The target is a GrpB family protein.

Target sequence: MALTSKITPYDPTWPARFLTDKPLIASAFDAELIAIHHVGSTSVPGLAAKPELDVLIEVHAHRNTSTRDEVLMALGYVRGSDLSEGHHFYRRNVDGIRTHKLHVCTRDHLTITQMLGFRDLLRRDASIRQQYETLKLQLESSNTGGMAEYLEKKAPFIIAALLHAGMGSCRDKAKIRTFVL

Starting minibinder sequence: MSLRERVLRRGADLLPYRTPADREDPDAFYARHADYFRSPAERHDERANRQARQYFVTLMVLLRE

Here is the predicted structure of the unmutated complex.
Amino acid sequence: MALTSKITPYDPTWPARFLTDKPLIASAFDAELIAIHHVGSTSVPGLAAKPELDVLIEVHAHRNTSTRDEVLMALGYVRGSDLSEGHHFYRRNVDGIRTHKLHVCTRDHLTITQMLGFRDLLRRDASIRQQYETLKLQLESSNTGGMAEYLEKKAPFIIAALLHAGMGSCRDKAKIRTFVL
Amino acid sequence: MSLRERVLRRGADLLPYRTPADREDPDAFYARHADYFRSPAERHDERANRQARQYFVTLMVLLRE
Repeated sequence: MALTSKITPYDPTWPARFLTDKPLIASAFDAELIAIHHVGSTSVPGLAAKPELDVLIEVHAHRNTSTRDEVLMALGYVRGSDLSEGHHFYRRNVDGIRTHKLHVCTRDHLTITQMLGFRDLLRRDASIRQQYETLKLQLESSNTGGMAEYLEKKAPFIIAALLHAGMGSCRDKAKIRTFVL
Repeated sequence: MSLRERVLRRGADLLPYRTPADREDPDAFYARHADYFRSPAERHDERANRQARQYFVTLMVLLRE
């Protein structure tokens, strides 16, 4: 298993690294490619994160996957197990440390809406973003013997955010803040 | 309670029992527990089955952050 990174302060070079990676990743696709998005915590300015770039790739359909896998492998992206039907997964490690995760989803896959919605929520709401950062840092510094308490705190936050994602109602935002406080 | 909310909350109930291998393969983890997430009627609804699996996997992906 590849070693995981530690959470670091936000690195303003992360968006530029994504933009450098994007055309290279795009070269593995043809007419089926719809979009390539920077997602996950590294896509949120000002948010401390593990320096592991998450990339979400929307496709009309999974086509020519053997050729796609070969091109992505040449760029350092190794195909893992599919995360669900229509959701293909690749990872890239450098010196045994995870640096990138690619999520290739067909356009109707709900993961697309949920990952973009979570990203967009964290981008637009500084209070929720700060709460998530504080929670992640607190949980990373905690003893692993508190795993149940860790999951009991992080999971409710993520669930509330996912249920809010794609909505925008002030009432929904208030529910998230109340839930996590 | 919507299917989305039920699946996310029931997924969280199982997190203390998640192995390192389960963290790397959420699809297999979901498959072992699928009946916990779905009502009998939902087991026969292909769309509901796909959506439940997708909600659960997204939760697992985001928990890695």

Every structure, gain, loss and neutral result described here is a computational estimate rather than a measurement.

## Trial 1: position 59

The first mutation, L to F at binder position 59, is a predicted regression from the starting design, which remains the template, the best design so far. The residue sits in helix 5, but neither version can be placed reliably on the target, so contacts cannot explain the result.

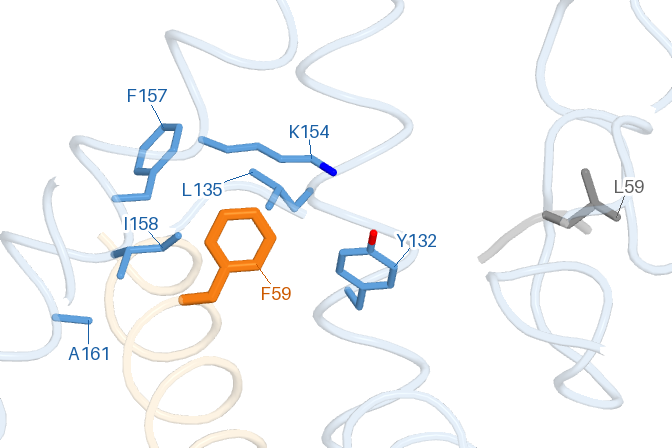
L to F at position 59 near target K154, F157 and I158, with the old binder superimposed on the new model, the old side chain gray, the new one orange and target residues blue. In every panel, a dashed line is a polar contact in that particular model; a bond that most other predictions lack is treated as absent in the text.

## Trial 2: position 51

If the binder changes from Q to R at position 51, the complex is expected to form less readily. The mutation adds positive charge to helix 5, but the binding arrangement is still uncertain and offers no explanation.

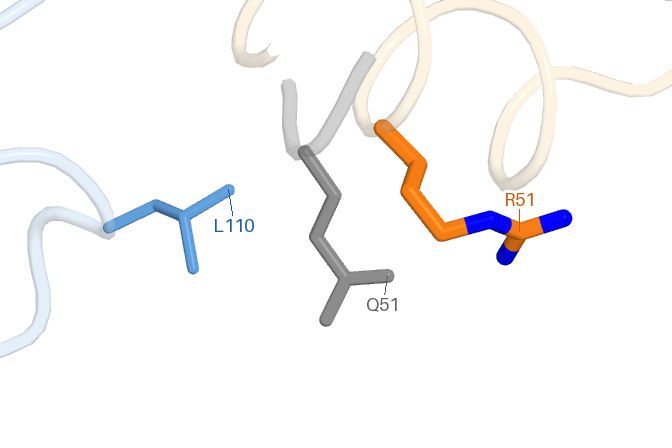
Q to R at position 51, with target L110.

## Trial 3: position 64

For R to Q at position 64, the predicted binding outlook is positive. The binder now has a credible placement, in which Q64 on helix 5 only grazes target K50. So faint a contact explains little, though removing a positive charge near that lysine may help. This variant becomes the template.

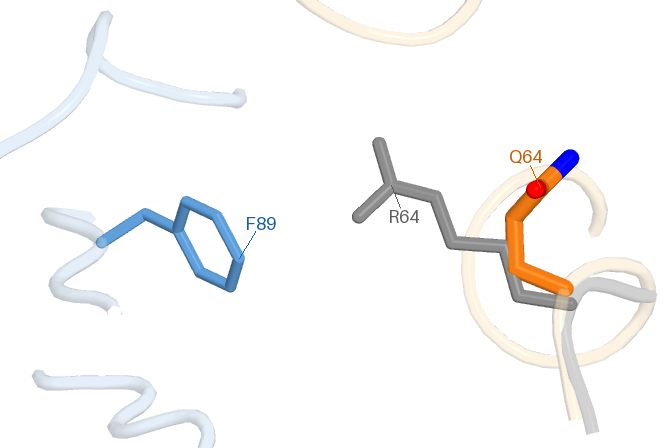
R to Q at position 64, with target F89.

## Trial 4: position 59 again

Here is how L to F at position 59 fares on the new template: predicted binding is far worse. Binder L59 rests against target I158, whereas the F59 variant has no dependable placement. A rigid aromatic ring may be too bulky for the space leucine fills.

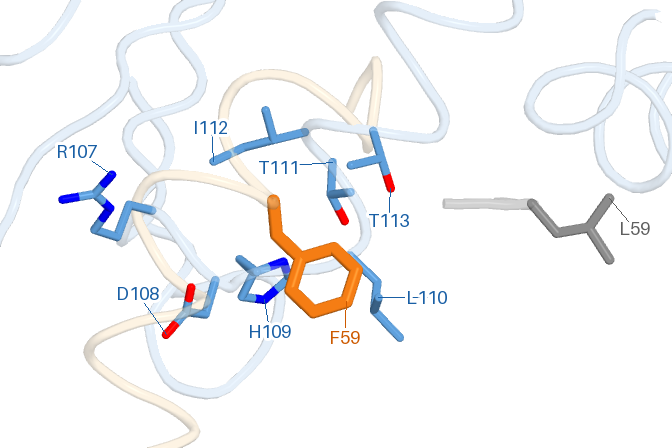
L to F at position 59, with the variant superimposed on the earlier model and target residues R107 to T113 shown.

## Trial 5: positions 4 and 20

Together, R to Q at position 4 and P to D at position 20 are a large predicted improvement on the template. In helix 1, Q4 keeps the arginine's contact with target L163 and adds a hydrogen bond to target Q114. Position 20, in helix 2, has no consistent target contact before or after. The new bond is a plausible contributor, but neither mutation is tested alone. Both carry forward.

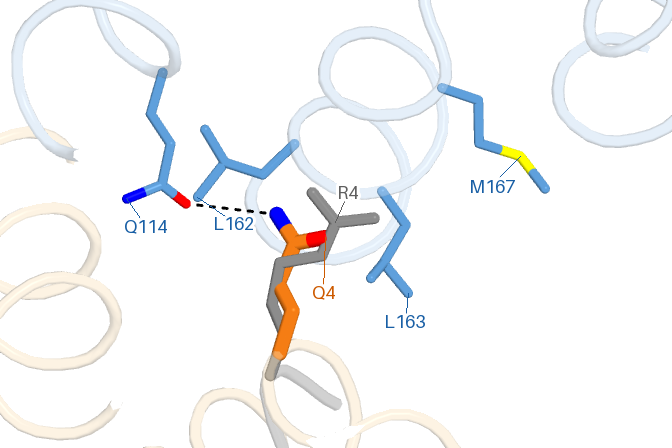
R to Q at position 4, with target Q114, L162 and L163.

## Trial 6: position 63

With L to W at position 63, the complex is expected to form far less readily. In helix 5, L63 lies against target Y150, K154 and A155, with backbone hydrogen bonds to Y150 and K154. Tryptophan retains only the packing against Y150. Binder L15, D27 and L59 also lose their respective contacts with target L151, S84 and I158, suggesting that the large ring disturbs the wider fit.

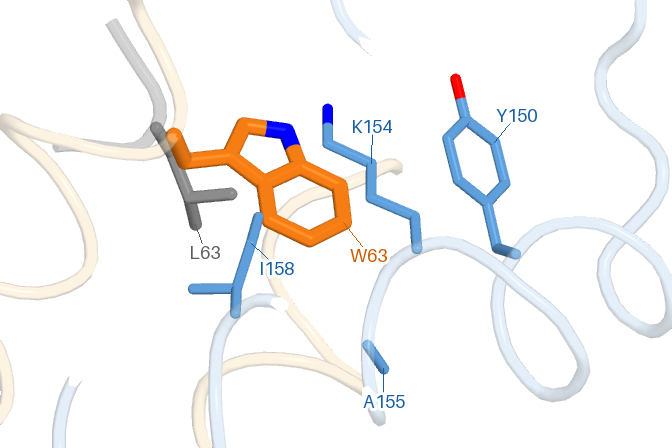
L to W at position 63, with target Y150, K154 and A155.

## Trial 7: position 65

For E to Q at position 65, the computed binding outlook is negative. The binder's terminal E65 touches target G40 and hydrogen-bonds to target S41, Y132 and, through the backbone, K154, although it lies near the like-charged target D54. Glutamine removes that repulsion, contacts G40 and D54 and makes a backbone bond to S41, but loses the bonds to Y132 and K154. Those losses seem to outweigh the relief.

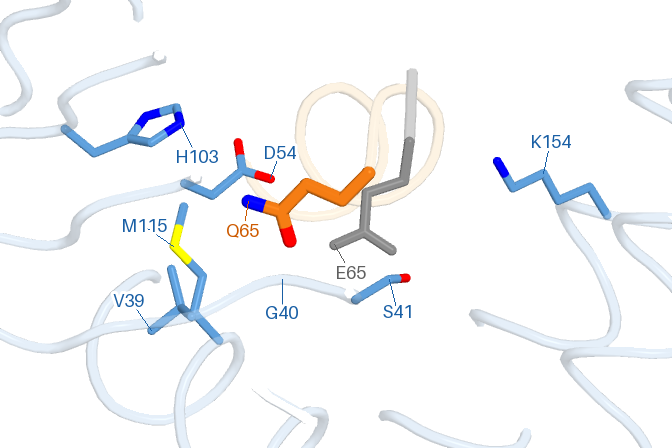
E to Q at position 65, with target G40, S41, D54 and K154.

## Trial 8: position 65 again

As for E to R at position 65, the variant is predicted to bind worse than the template. A positive charge might seem a natural partner for target D54, yet the modelled arginine forms no salt bridge there. It gives up the glutamate's hydrogen bonds and merely brushes target M147 and Y150.

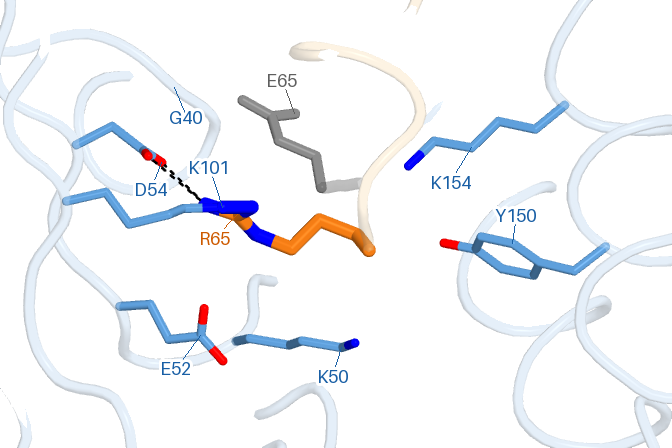
E to R at position 65, with target G40, D54, Y150 and K154.

## Trial 9: positions 27 and 64

Combining D to A at position 27 with Q to R at position 64 gives a large predicted regression. In helix 3, D27 sits against target S84, while the shorter alanine only skims L83 and S84. Binder residue 64 touches the target lightly in either form. The binder shifts, and its L8 leaves target L163. Restoring arginine may undo the gain of trial 3, but the two effects cannot be separated.

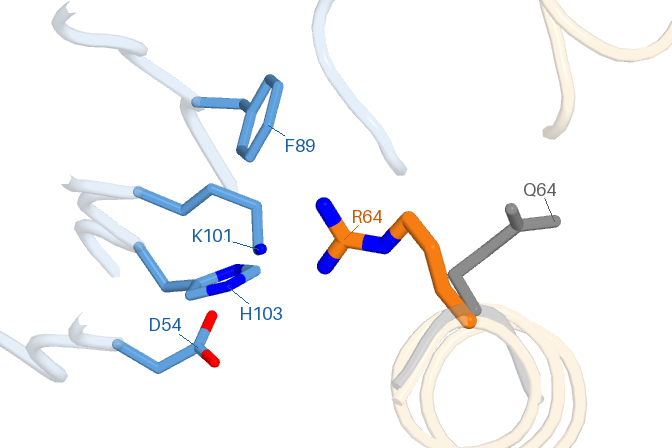
Q to R at position 64, with target D54, F89, K101 and H103.

## Trial 10: positions 15 and 58

If the binder takes L to F at position 15 and T to Y at position 58, the complex is predicted to form far less readily. In the template, L15 of helix 1 contacts target L151, and T58 of helix 5 hydrogen-bonds to target T111 and Q114. The variant cannot be placed reliably. Tyrosine holds its hydroxyl much farther out than threonine does, which could break those bonds, but either ring might be responsible.

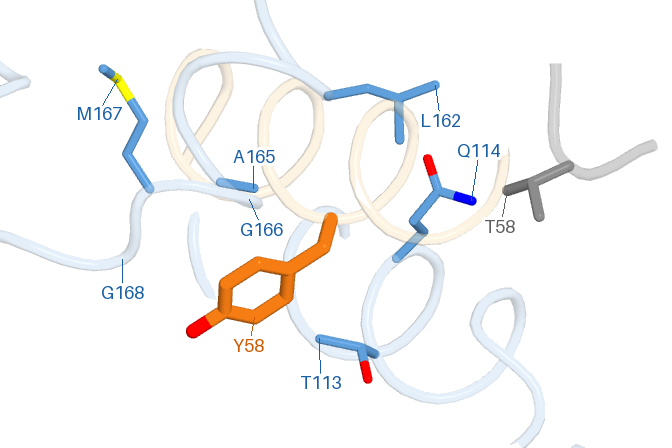
T to Y at position 58, with the variant superimposed on the earlier model and target T113, Q114 and L162 shown.

## Trial 11: positions 15 and 24

For L to I at position 15 with E to W at position 24, the predicted binding outlook is neutral. Isoleucine preserves the contact with target L151. In helix 2, tryptophan trades a salt bridge with target R91 for packing against target F89, R91 and R98. Binder P16 loses its contact with target L151, and binder L63 its backbone bond to target Y150. Gains and losses may cancel, and neither mutation is kept.

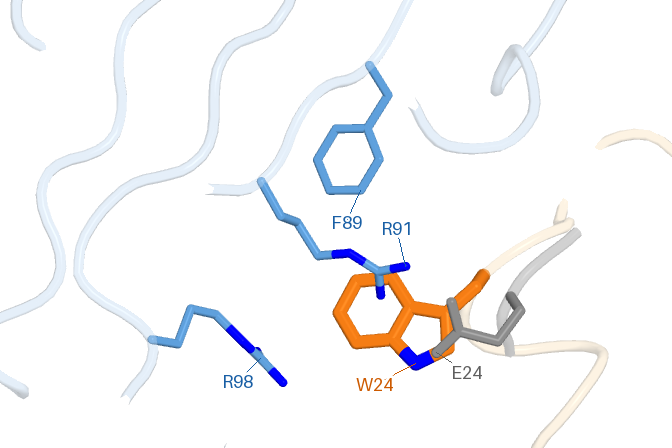
E to W at position 24, with target F89, R91 and R98.

## Trial 12: positions 57 and 62

Here is the verdict on V to M at position 57 with L to S at position 62: predicted binding is far worse. On helix 5, V57 meets target L83, and L62 nestles among target F118, I158 and L162. The variant has no trustworthy placement. Small, polar serine is probably a poor match for that hydrophobic patch, though the longer methionine could also interfere.

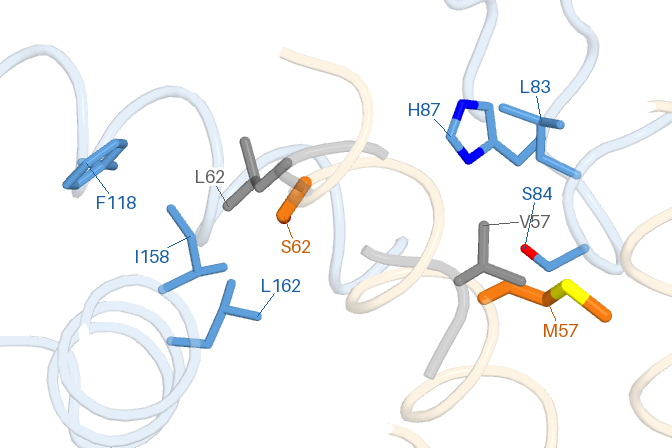
L to S at position 62 and V to M at position 57, with target L83, F118, I158 and L162.

## Trial 13: position 62

On its own, L to V at position 62 is a large computed step back from the template. Valine still reaches target F118 and I158 but no longer L162, and binder L59 loses its contact with I158. Hydrophobic character alone appears insufficient here, as the patch seems to need leucine's length and shape.

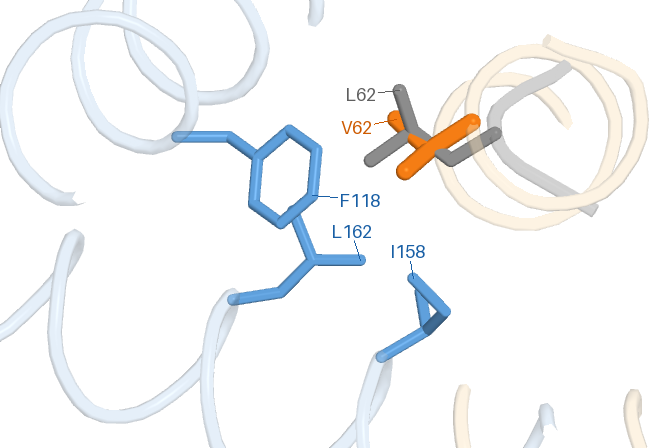
L to V at position 62, with target F118, I158 and L162.

## Trial 14: positions 8 and 15

With L to I at position 8 and L to F at position 15, the complex is expected to form far less readily. In the template's helix 1, L8 presses against target I159, L162 and L163, and L15 against target L151. The variant's placement is uncertain. F15 also appears in trial 10, which makes it a suspect, but it is never tested alone, and isoleucine's different branching could matter too.

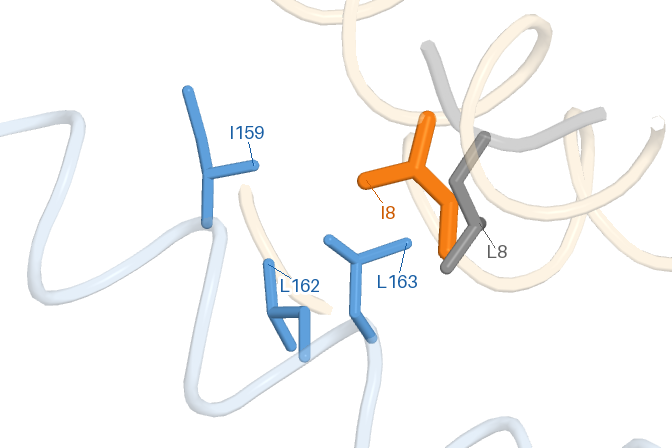
L to I at position 8, with target I159, L162 and L163.

## Trial 15: position 54

For Q to K at position 54, the modelled binding outlook is strongly negative. Both residues lie against target H109 and L110 from helix 5, but only glutamine hydrogen-bonds to the L110 backbone. The variant also loses the bonds from binder Q4 to target Q114 and binder L63 to target Y150, plus binder P16's contact with target L151. The neutral amide may help hold the interface in register.

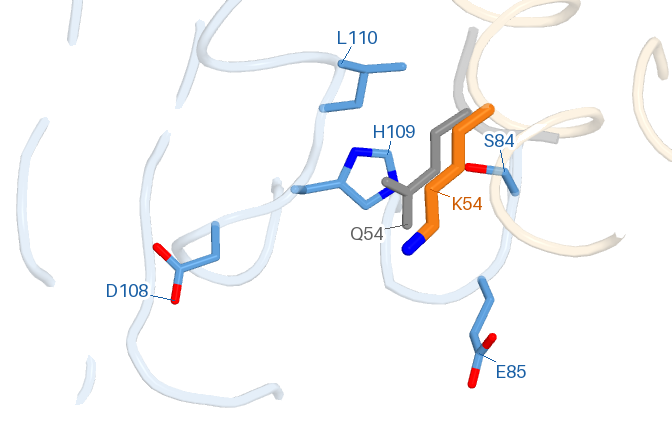
Q to K at position 54, with target D108, H109 and L110.

## Trial 16: position 23

As for R to F at position 23, the variant is predicted to bind better. In helix 2, R23 hardly reaches target M147, whereas F23 settles against target L151. Binder L63 also gains contact with L151, while binder P16 loses it. An aromatic ring plausibly covers this hydrophobic residue better than a charged side chain can. This variant becomes the template.

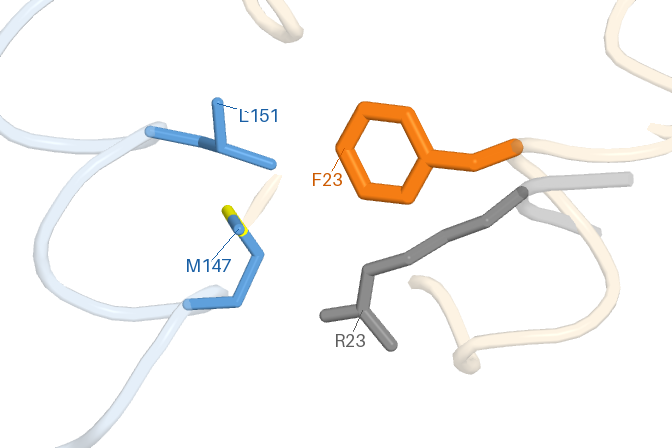
R to F at position 23, with target M147 and L151.

## Trial 17: position 65

The mutation E to I at position 65 is a large predicted regression. In this template, E65 touches target G40, lies near target D54 and makes a backbone hydrogen bond to target K154. Isoleucine contacts G40 and D54, and its backbone bonds to target S41 instead. Like glutamine and arginine, it sacrifices both the negative charge and the K154 bond, suggesting that one or both matter.

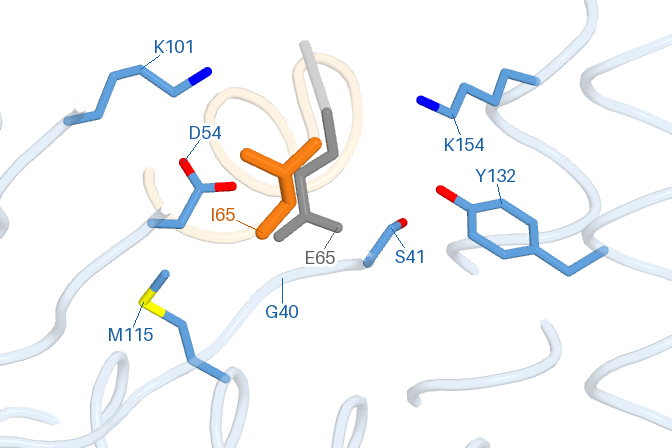
E to I at position 65, with target G40, S41, D54 and K154.

## What this target wants from a binder

The best design is the template from trial 16, which carries R to Q at positions 4 and 64, P to D at position 20 and R to F at position 23. It is predicted to bind far better than the start, with a confidently modelled interface.

Final sequence: MSLQERVLRRGADLLPYRTDADFEDPDAFYARHADYFRSPAERHDERANRQARQYFVTLMVLLQE

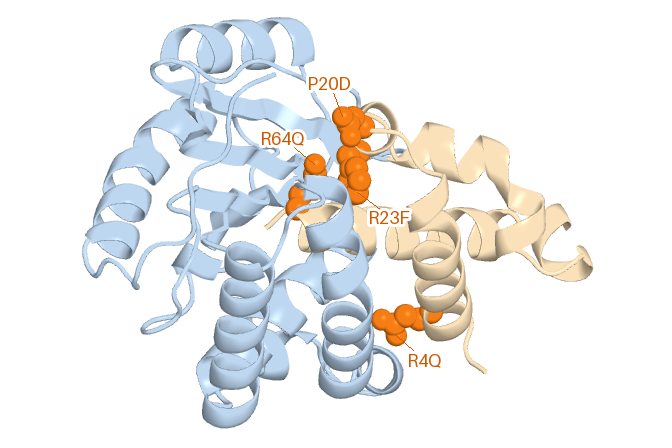
The whole final complex, with the target pale blue, the binder pale orange and side chains that differ from the start as orange spheres.

The predictions favor an interface built around binder helix 5. Leucines suit positions 59, 62 and 63, which together cover target F118, L151, A155, I158 and L162. Neutral hydrogen-bonding residues suit the same helix farther back, with Q54 engaging the target's L110 backbone and T58 its T111 and Q114. At the binder's end, glutamine is preferred to arginine at position 64, and glutamate outperforms every replacement tried at 65 despite the nearby target D54.

Around this core, the models favor phenylalanine at binder position 23 against target L151. They also retain binder L8 against target I159, L162 and L163, and binder Q4 bonded to target Q114, although Q4's benefit is seen only together with binder D20.

The predictions argue against aromatic bulk at binder positions 59 and 63, a shorter side chain at 62, and positive charge at 54, 64 or 65. Phenylalanine at 15 and tyrosine at 58 also warrant caution, though the evidence against them comes only from paired mutations.